The binder covered a surface of the target, a cupin from Actinomycetes, where strands bearing aromatic, aliphatic and charged side chains are bordered by loops containing phenylalanine and proline.

Target sequence: MTVTPIDLFASFIRLHQDGQVHAEQPVFDPGWDGWQLMAFHVETDADVHADYWEVHPDAEELVSCLTGGIRLYLRPEQPEEEEEEIRLAAGKAVIVPRGRWHRIELDAPGDIVSITLPRCSRLEKRTESDARASAPDPVGALDRPPVSEH

Starting minibinder, 90 residues: MEELREVVRKLKNGEGKFVENEERAKEIIDELVEEAKHGEIGDMEELEELLKQSARDFAELFAKEKDQERRNAYYFLMKFAQVAVNQIFH

Structure prediction before any mutation:
């Protein structure tokens, strides 16, 4: 077996329960039910899709800022509350709790590494209506993202 | 379903405006997920294959794209399609 370098910005790193670690081409396998490490270089809020909330109901998520700076926001659990901001300078990380909707904005261009369990993850577009007038709905950040014409 | 096939084809062939096609792809996937949630999809096996194939196509676009902004957009589209599959089928 030859040990060769991996380009972290061009690969998914899959962490298997039996201890195997695979670098995969970024070809999506929707049946993959395991841990995934991903790295991104980002320059703008669009690069981190700051207008979308994300949630991982089955696991916690590690979000780390290796270079640059990011602001991670947790979506309020009560409609009258404001988004909770967590600033991460280079070298800092946060463990996002299971079931908490979150989004990211940039303080500076840089590199982000995350370790995520993609199973049952959801995305939801953040709208001005969502930010201002979120109706109190049934509990659970697991609701299907609504958004566009259905 | 045909709208998603068409916008993916446009992205693969470099047709039209990238920003419009990117946004349209996200909109269509959201619509398909909502339709699936409400039992409005006639062929769920076809939907599953379409979304999985779209994710593969976005991954291939991601792998070959040299412009960082477009690479990040294709990465998100791949994730977006992946999330849709998981949300509907798993």
């Amino acid at each position: 077996m030859t040990v060769t370098p991996i380009d972290l910005f061009a690969s998914f790193i899959r962490l298997h329960q039996d201890g195997q670690v695979h670098a995969e081409q970024p070809v999506f396998d929707p049946g993959w039910d395991g841990w995934q490490l991903m790295a991104f270089h980002v320059e703008t809020d669009a690069d981190v899709h700051a207008d979308y909330w994300e949630v991982h109901p089955d696991a916690e998520e590690l979000v780390s800022c290796l270079t640059g700076g990011i602001r991670l926001y947790l979506r309020p659990e009560q409609p009258e509350e404001e988004e909770e901001e967590i600033r991460l300078a280079a070298g800092k990380a946060v463990i996002v709790p299971r079931g908490r909707w979150h989004r990211i904005e940039l303080d500076a261009p840089g590199d982000i590494v995350s370790i995520t369990l993609p199973r049952c993850s959801r995305l939801e577009k953040r709208t001005e209506s969502d930010a201002r007038a979120s109706a109190p709905d049934p509990v659970g950040a697991l609701d299907r993202p609504p958004v566009s014409e259905h | 379903m045909e709208e998603l096939r068409e916008v993916v084809r446009k992205l693969k062939n470099g047709e039209g405006k990238f920003v419009e096609n990117e946004e349209r792809a996200k909109e269509i996937i959201d619509e398909l997920v909502e339709e699936a949630k409400h039992g409005e999809i006639g062929d769920m096996e076809e939907l599953e294959e379409l979304l999985k194939q779209s994710a593969r196509d976005f991954a291939e676009l991601f792998a070959k794209e040299k412009d960082q902004e477009r690479r990040n957009a294709y990465y998100f589209l791949m994730k977006f399609a992946q999330v849709a599959v998981n949300q509907i089928f798993h």

The binder's helix 4 lay across the strands, reaching target M38, F40, Y52, E54 and L123. Helix 3 met the target loop from P26 to P30, and helix 2 touched target Y52. All structures and binding effects described here were computed rather than measured, and they may be mistaken. Each variant was built on and compared with the incumbent, the best design up to that point.

With Q82V, the binder was expected to bind about as tightly as the starting design. In helix 4, both glutamine and valine rested against target F28, although the pose shifted. A more hydrophobic side chain beside this ring brought no evident benefit, and the starting design remained the incumbent.

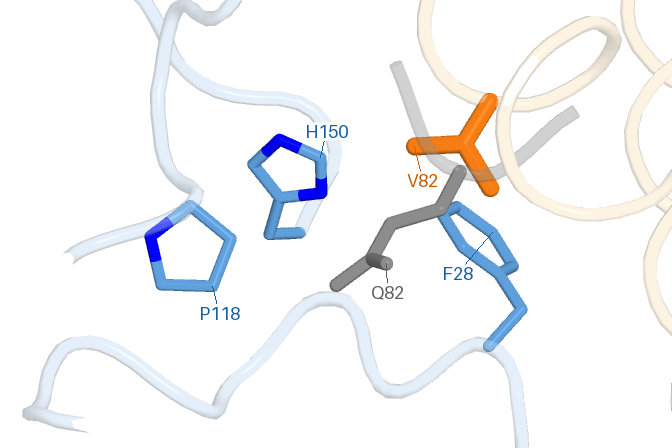
Q82V is shown near target F28, P118 and H150, with the old side chain gray, the new one orange and target residues blue. Each close-up shows one of several predicted models, with close polar atoms joined by dashes; some don't hold up in repeat predictions, and the text doesn't count them.

For R71E, the model expected binding to fall sharply. Binder R71, in helix 4, had donated a hydrogen bond to the backbone of target F9, whereas the glutamate variant could not be placed reliably on the target. Glutamate reverses the charge and cannot donate that bond, either of which may have mattered.

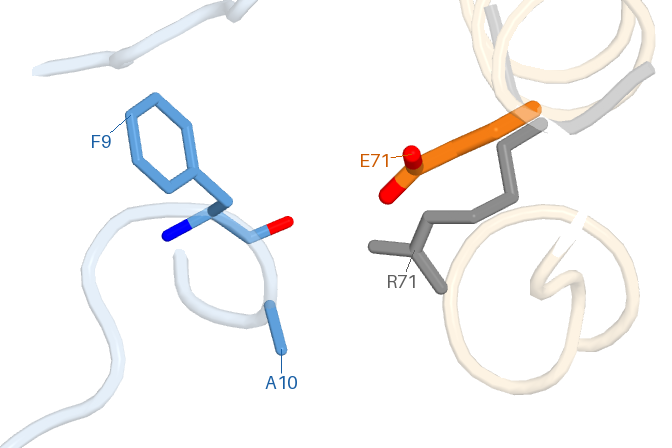
R71E is shown with target F9 and A10.

With F76Y, the binder was predicted to rank below the incumbent. In helix 4, phenylalanine had nestled among target H49, Y52 and L123. Tyrosine kept H49 but otherwise lay against target D47 and V48, suggesting that its hydroxyl suited the original site poorly. Binder K37 also came near the like-charged target R122.

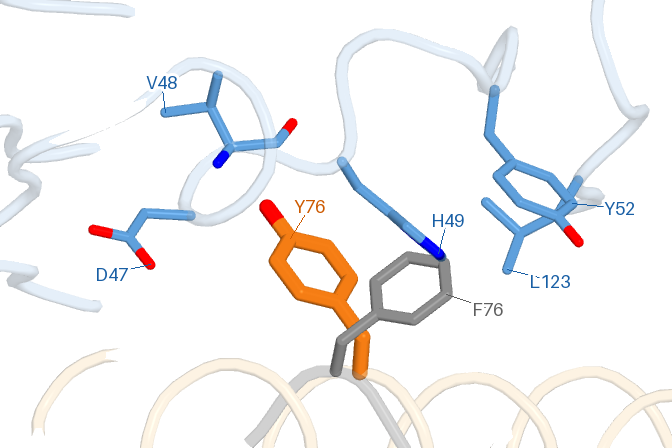
F76Y is shown with target D47, V48, H49, Y52 and L123.

Once E34L/E40T was made, the binder was predicted to grip the target about as tightly as the incumbent did. Binder E34, in helix 2, had only grazed target H150, and leucine found no lasting partner. Loop position 40 had none with either residue, consistent with both sites lying outside the main interface.

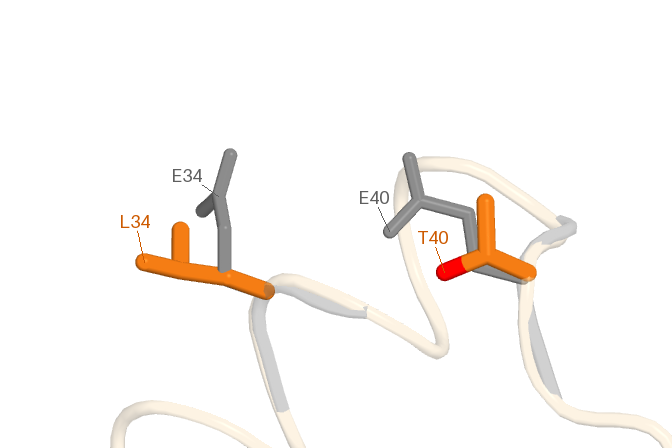
E34L/E40T is shown with the old binder laid onto the new pose and no target residue close enough to draw.

Q87I, compared with the incumbent, was predicted to preserve affinity. Glutamine and isoleucine at this helix 4 position both leaned on target R122, so that contact apparently did not require an amide. The substitution was not kept.

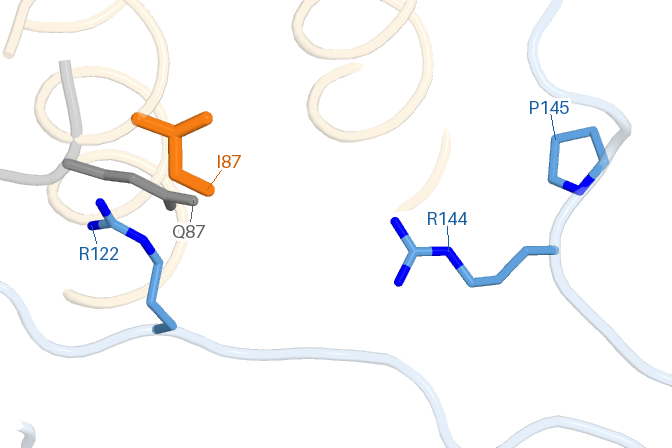
Q87I is shown with target R122, R144 and P145.

With M78I, the binder was expected to bind about as tightly as before. The helix 4 side chain stayed on target F12 and exchanged target P26 for F28 as the pose shifted. Binder F62 and R71 reached target A10, while binder Q68 lost its hydrogen bond to the target H41 backbone. These gains and losses may have cancelled.

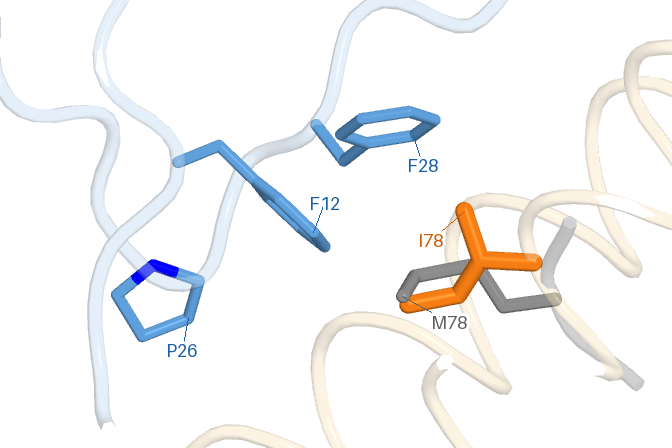
M78I is shown with target F12, P26 and F28.

For K52Y, the model expected binding to rise sharply. In helix 3, lysine had touched only target P30, whereas tyrosine covered both F28 and P30. An aromatic ring offers a broad face to phenylalanine and proline, which plausibly explained the gain. Binder R56, F62 and K79 also gained packing against target F28, F12 and E54, respectively. This variant became the incumbent.

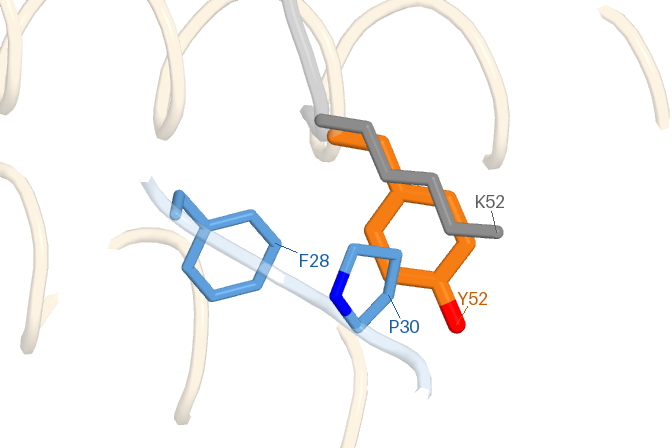
K52Y is shown with target F28 and P30.

With F80L/Q82R, the binder was predicted to rank above the incumbent. In helix 4, L80 retained the contacts with target Y52 and L123, while position 82 left target F28 to form a salt bridge with D29 and touch P30. The pose shifted, and binder D30 gained a hydrogen bond to target Y52, although binder Y52 and A55 lost their hold on the target F28 loop. Neither substitution could be credited alone, and both were carried forward.

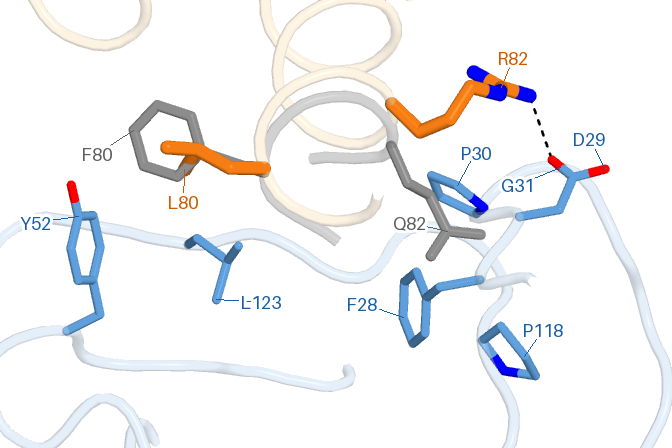
F80L/Q82R is shown with target F28, D29, P30, Y52 and L123.

Once V83A was made, the binder was predicted to grip the target more tightly than the incumbent did. In helix 4, valine had contacted target F28, P30, R122 and L123, and alanine kept only R122 and L123. Binder Y52 regained target F28 and P30, and binder A55 returned to F28, although the salt bridge to target D29 was lost. The smaller side chain may have let the target loop settle against helix 3. V83A joined the incumbent.

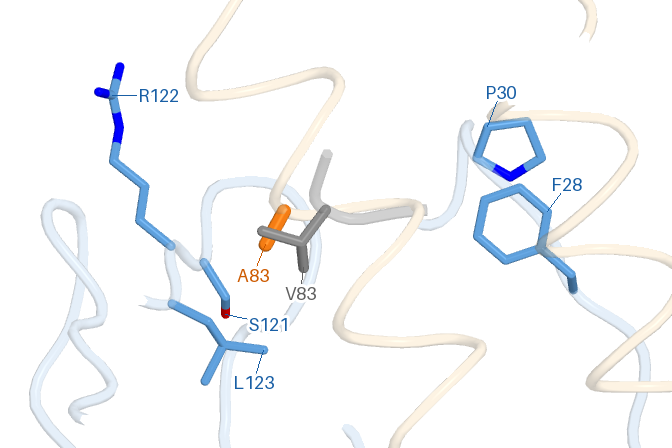
V83A is shown with target F28, P30, S121, R122 and L123.

A55D, compared with the incumbent, was predicted to reduce affinity greatly. The helix 3 alanine had sat against target F28, which aspartate scarcely reached. Binder Y52 also lost target P30, and binder A59 lost F28. A carboxylate is costly to strip of water beside a nonpolar ring, and it probably disrupted this patch.

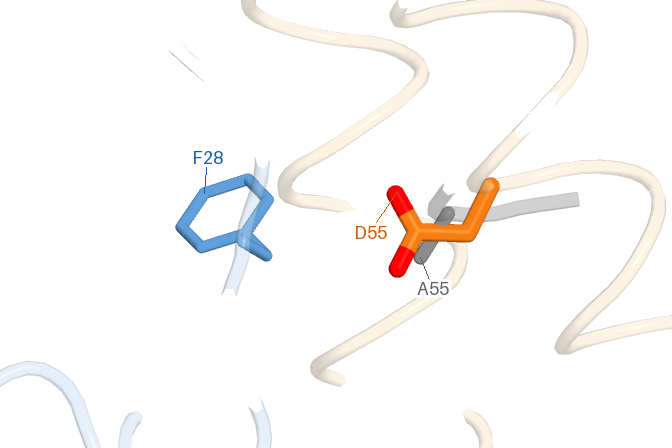
A55D is shown with target F28.

With R82Q/Q87D, the binder was expected to bind about as tightly as the incumbent, which stayed in place. Binder Q82 kept target F28 but lost P118. At binder position 87, a salt bridge to target R122 replaced packing on that residue and a hydrogen bond to the target L123 backbone. Neither original side chain seemed indispensable, though opposing effects could have been hidden.

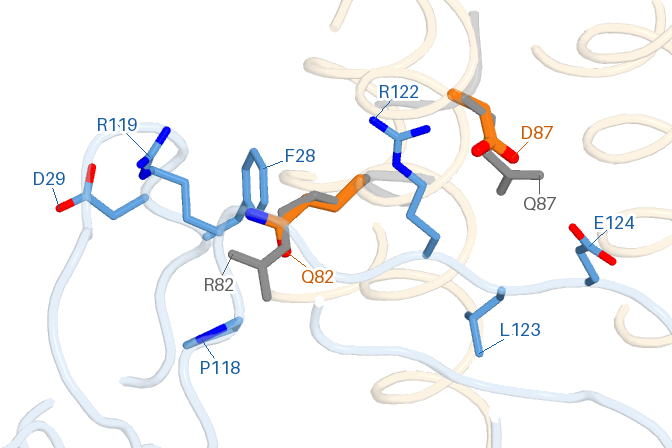
R82Q/Q87D is shown with target F28, P118, R122 and L123.

For N72D, the model expected binding to fall. The helix 4 asparagine had formed a hydrogen bond to the target H41 backbone. Aspartate lost it and placed a negative charge near target D47. That repulsion probably contributed, and new hydrogen bonds from the aspartate's backbone to target H49 and from binder Q68 to target H41 did not compensate.

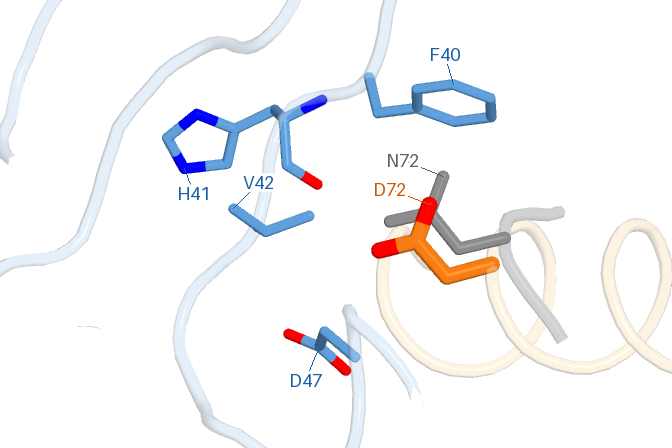
N72D is shown with target F40, H41, V42 and D47.

With Y52K, the binder was predicted to rank far below the incumbent. Restoring lysine removed the aromatic contact with target F28 and P30, and the binder adopted a different pose in which its K52 paired with target D47. This supported the inference that tyrosine helped anchor helix 3 on the target loop.

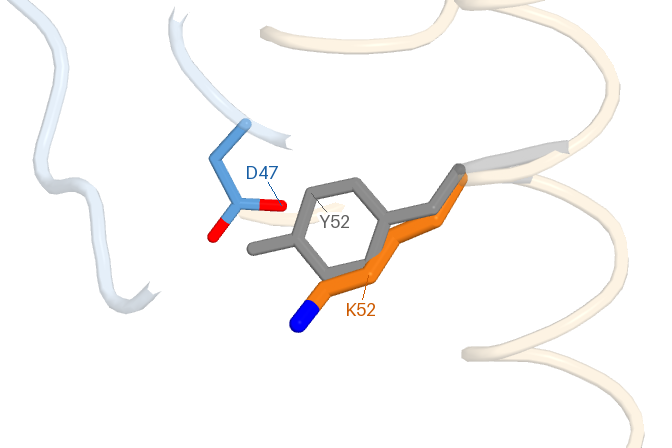
Y52K is shown with target D47, the old binder having been laid onto the new pose.

Once N72V/F76Q was made, the binder was predicted to hold the target more loosely than the incumbent did. Valine touched target F40 and D47 but gave up the bond to the H41 backbone. Glutamine formed hydrogen bonds with target H49 and the D47 backbone, but lost target Y52 and L123. The new contacts apparently did not replace the old, and either substitution could have been responsible.

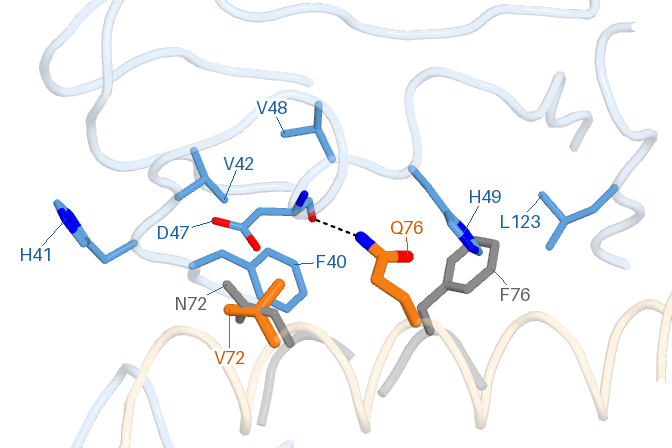
N72V/F76Q is shown with target F40, H41, D47, H49 and L123.

E22S, compared with the incumbent, was predicted to preserve affinity. The helix 2 glutamate had only brushed target H49, and serine made no persistent contact, so there was probably little to lose. The incumbent was unchanged.

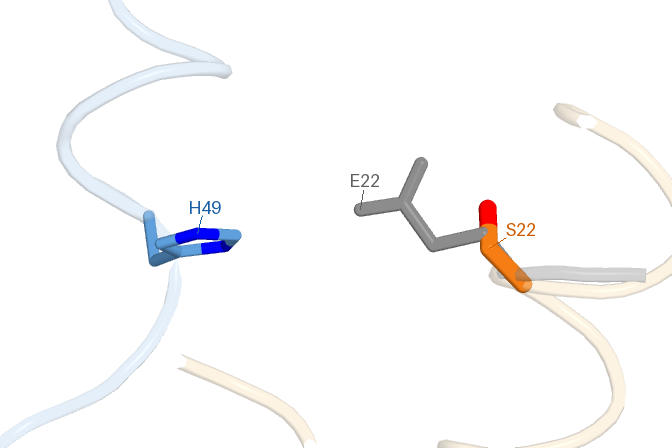
E22S is shown with target H49.

With R71K, the binder was expected to bind about as tightly as before. Lysine stayed against target A10 but lacked the hydrogen bond to the F9 backbone, and binder Q68 slipped off target F9. That bond therefore seemed dispensable, which pointed to charge reversal as the likelier problem in R71E. Arginine was retained.

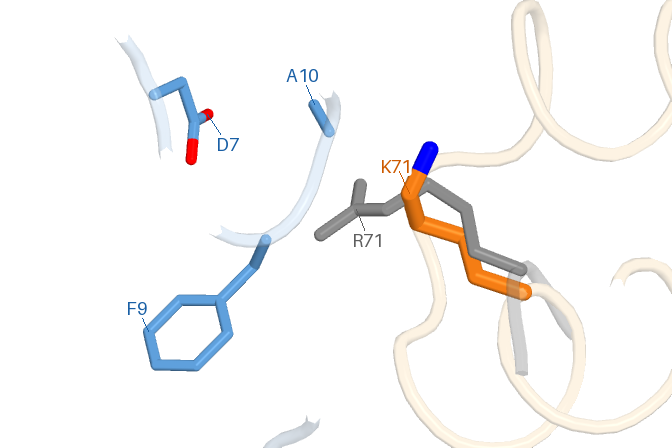
R71K is shown with target D7, F9 and A10.

For Y75W/Q87I, the model expected binding to fall. In helix 4, tryptophan still lay against target F12, M38 and F40 but lacked tyrosine's hydrogen bond to target Q36. Isoleucine kept target R122 and lost the bond to the L123 backbone. The earlier neutrality of Q87I cast suspicion on tryptophan, but glutamine had not made that backbone bond in the starting design, so the cause remained unresolved.

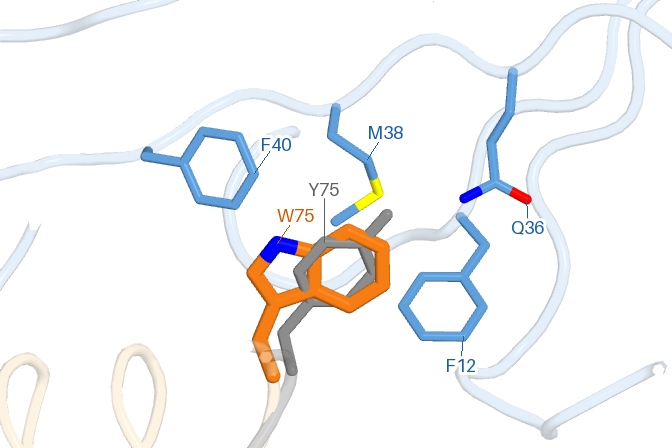
Y75W is shown with target F12, Q36, M38 and F40.

With R71F/N86W, the binder was predicted to rank far below the incumbent. Phenylalanine removed a positive charge and only skimmed target F9 and A10. Farther along helix 4, tryptophan lay against target C120 and R122 and bonded to the C120 backbone, but asparagine's hydrogen bonds to the target R119 and S121 backbones disappeared. Binder Y75 also lost its bond to target Q36. Both ends of the helix were disturbed, and their effects could not be separated.

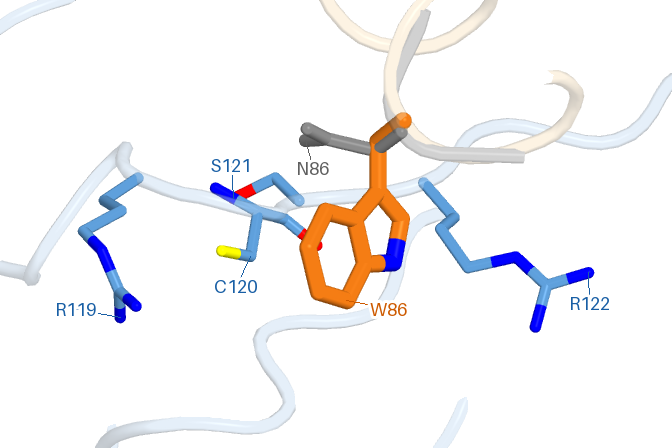
N86W is shown with target R119, C120, S121 and R122.

The best design overall carried K52Y/F80L/Q82R/V83A. It was predicted to bind far better than the starting design, and its interface was modelled with confidence.

Final sequence: MEELREVVRKLKNGEGKFVENEERAKEIIDELVEEAKHGEIGDMEELEELLYQSARDFAELFAKEKDQERRNAYYFLMKLARAAVNQIFH

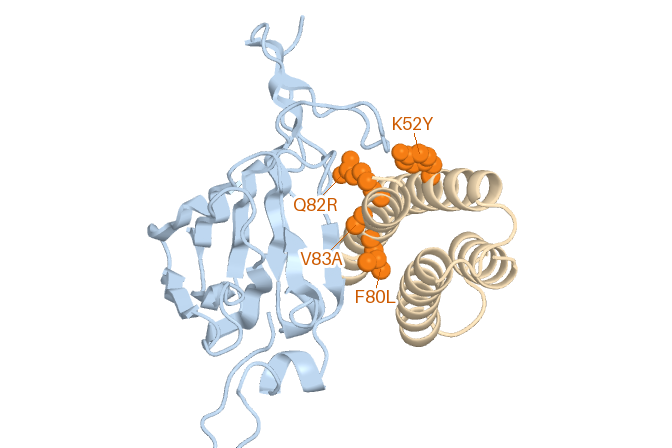
The whole final complex is shown with the target pale blue, the binder pale orange and side chains that differ from the start as orange spheres.

Taken together, the predictions favored a binder that fitted closely around target F28 and P30. This called for an aromatic tyrosine at binder position 52, a small nonpolar residue at 55, and alanine over valine at 83. Along helix 4, they favored F76 against target H49, Y52 and L123, a neutral amide at 72 beside the target H41 backbone, and a positive side chain, arginine or lysine, at 71. Binder Y75 on the target F12, M38 and F40 patch, N86 along the target backbone, and L80 with R82 were also favored, though only through paired substitutions. The salt bridge from binder K79 to target E54 was present in both the starting and final designs but went untested.

Binder positions 22, 34, 40, 78, 82 and 87 each tolerated at least one replacement. The predictions disfavored acidic residues at binder positions 55, 71 and 72, lysine at 52 and tyrosine at 76, and, less certainly, glutamine at 76, valine at 72, phenylalanine at 71 and tryptophan at 75 or 86.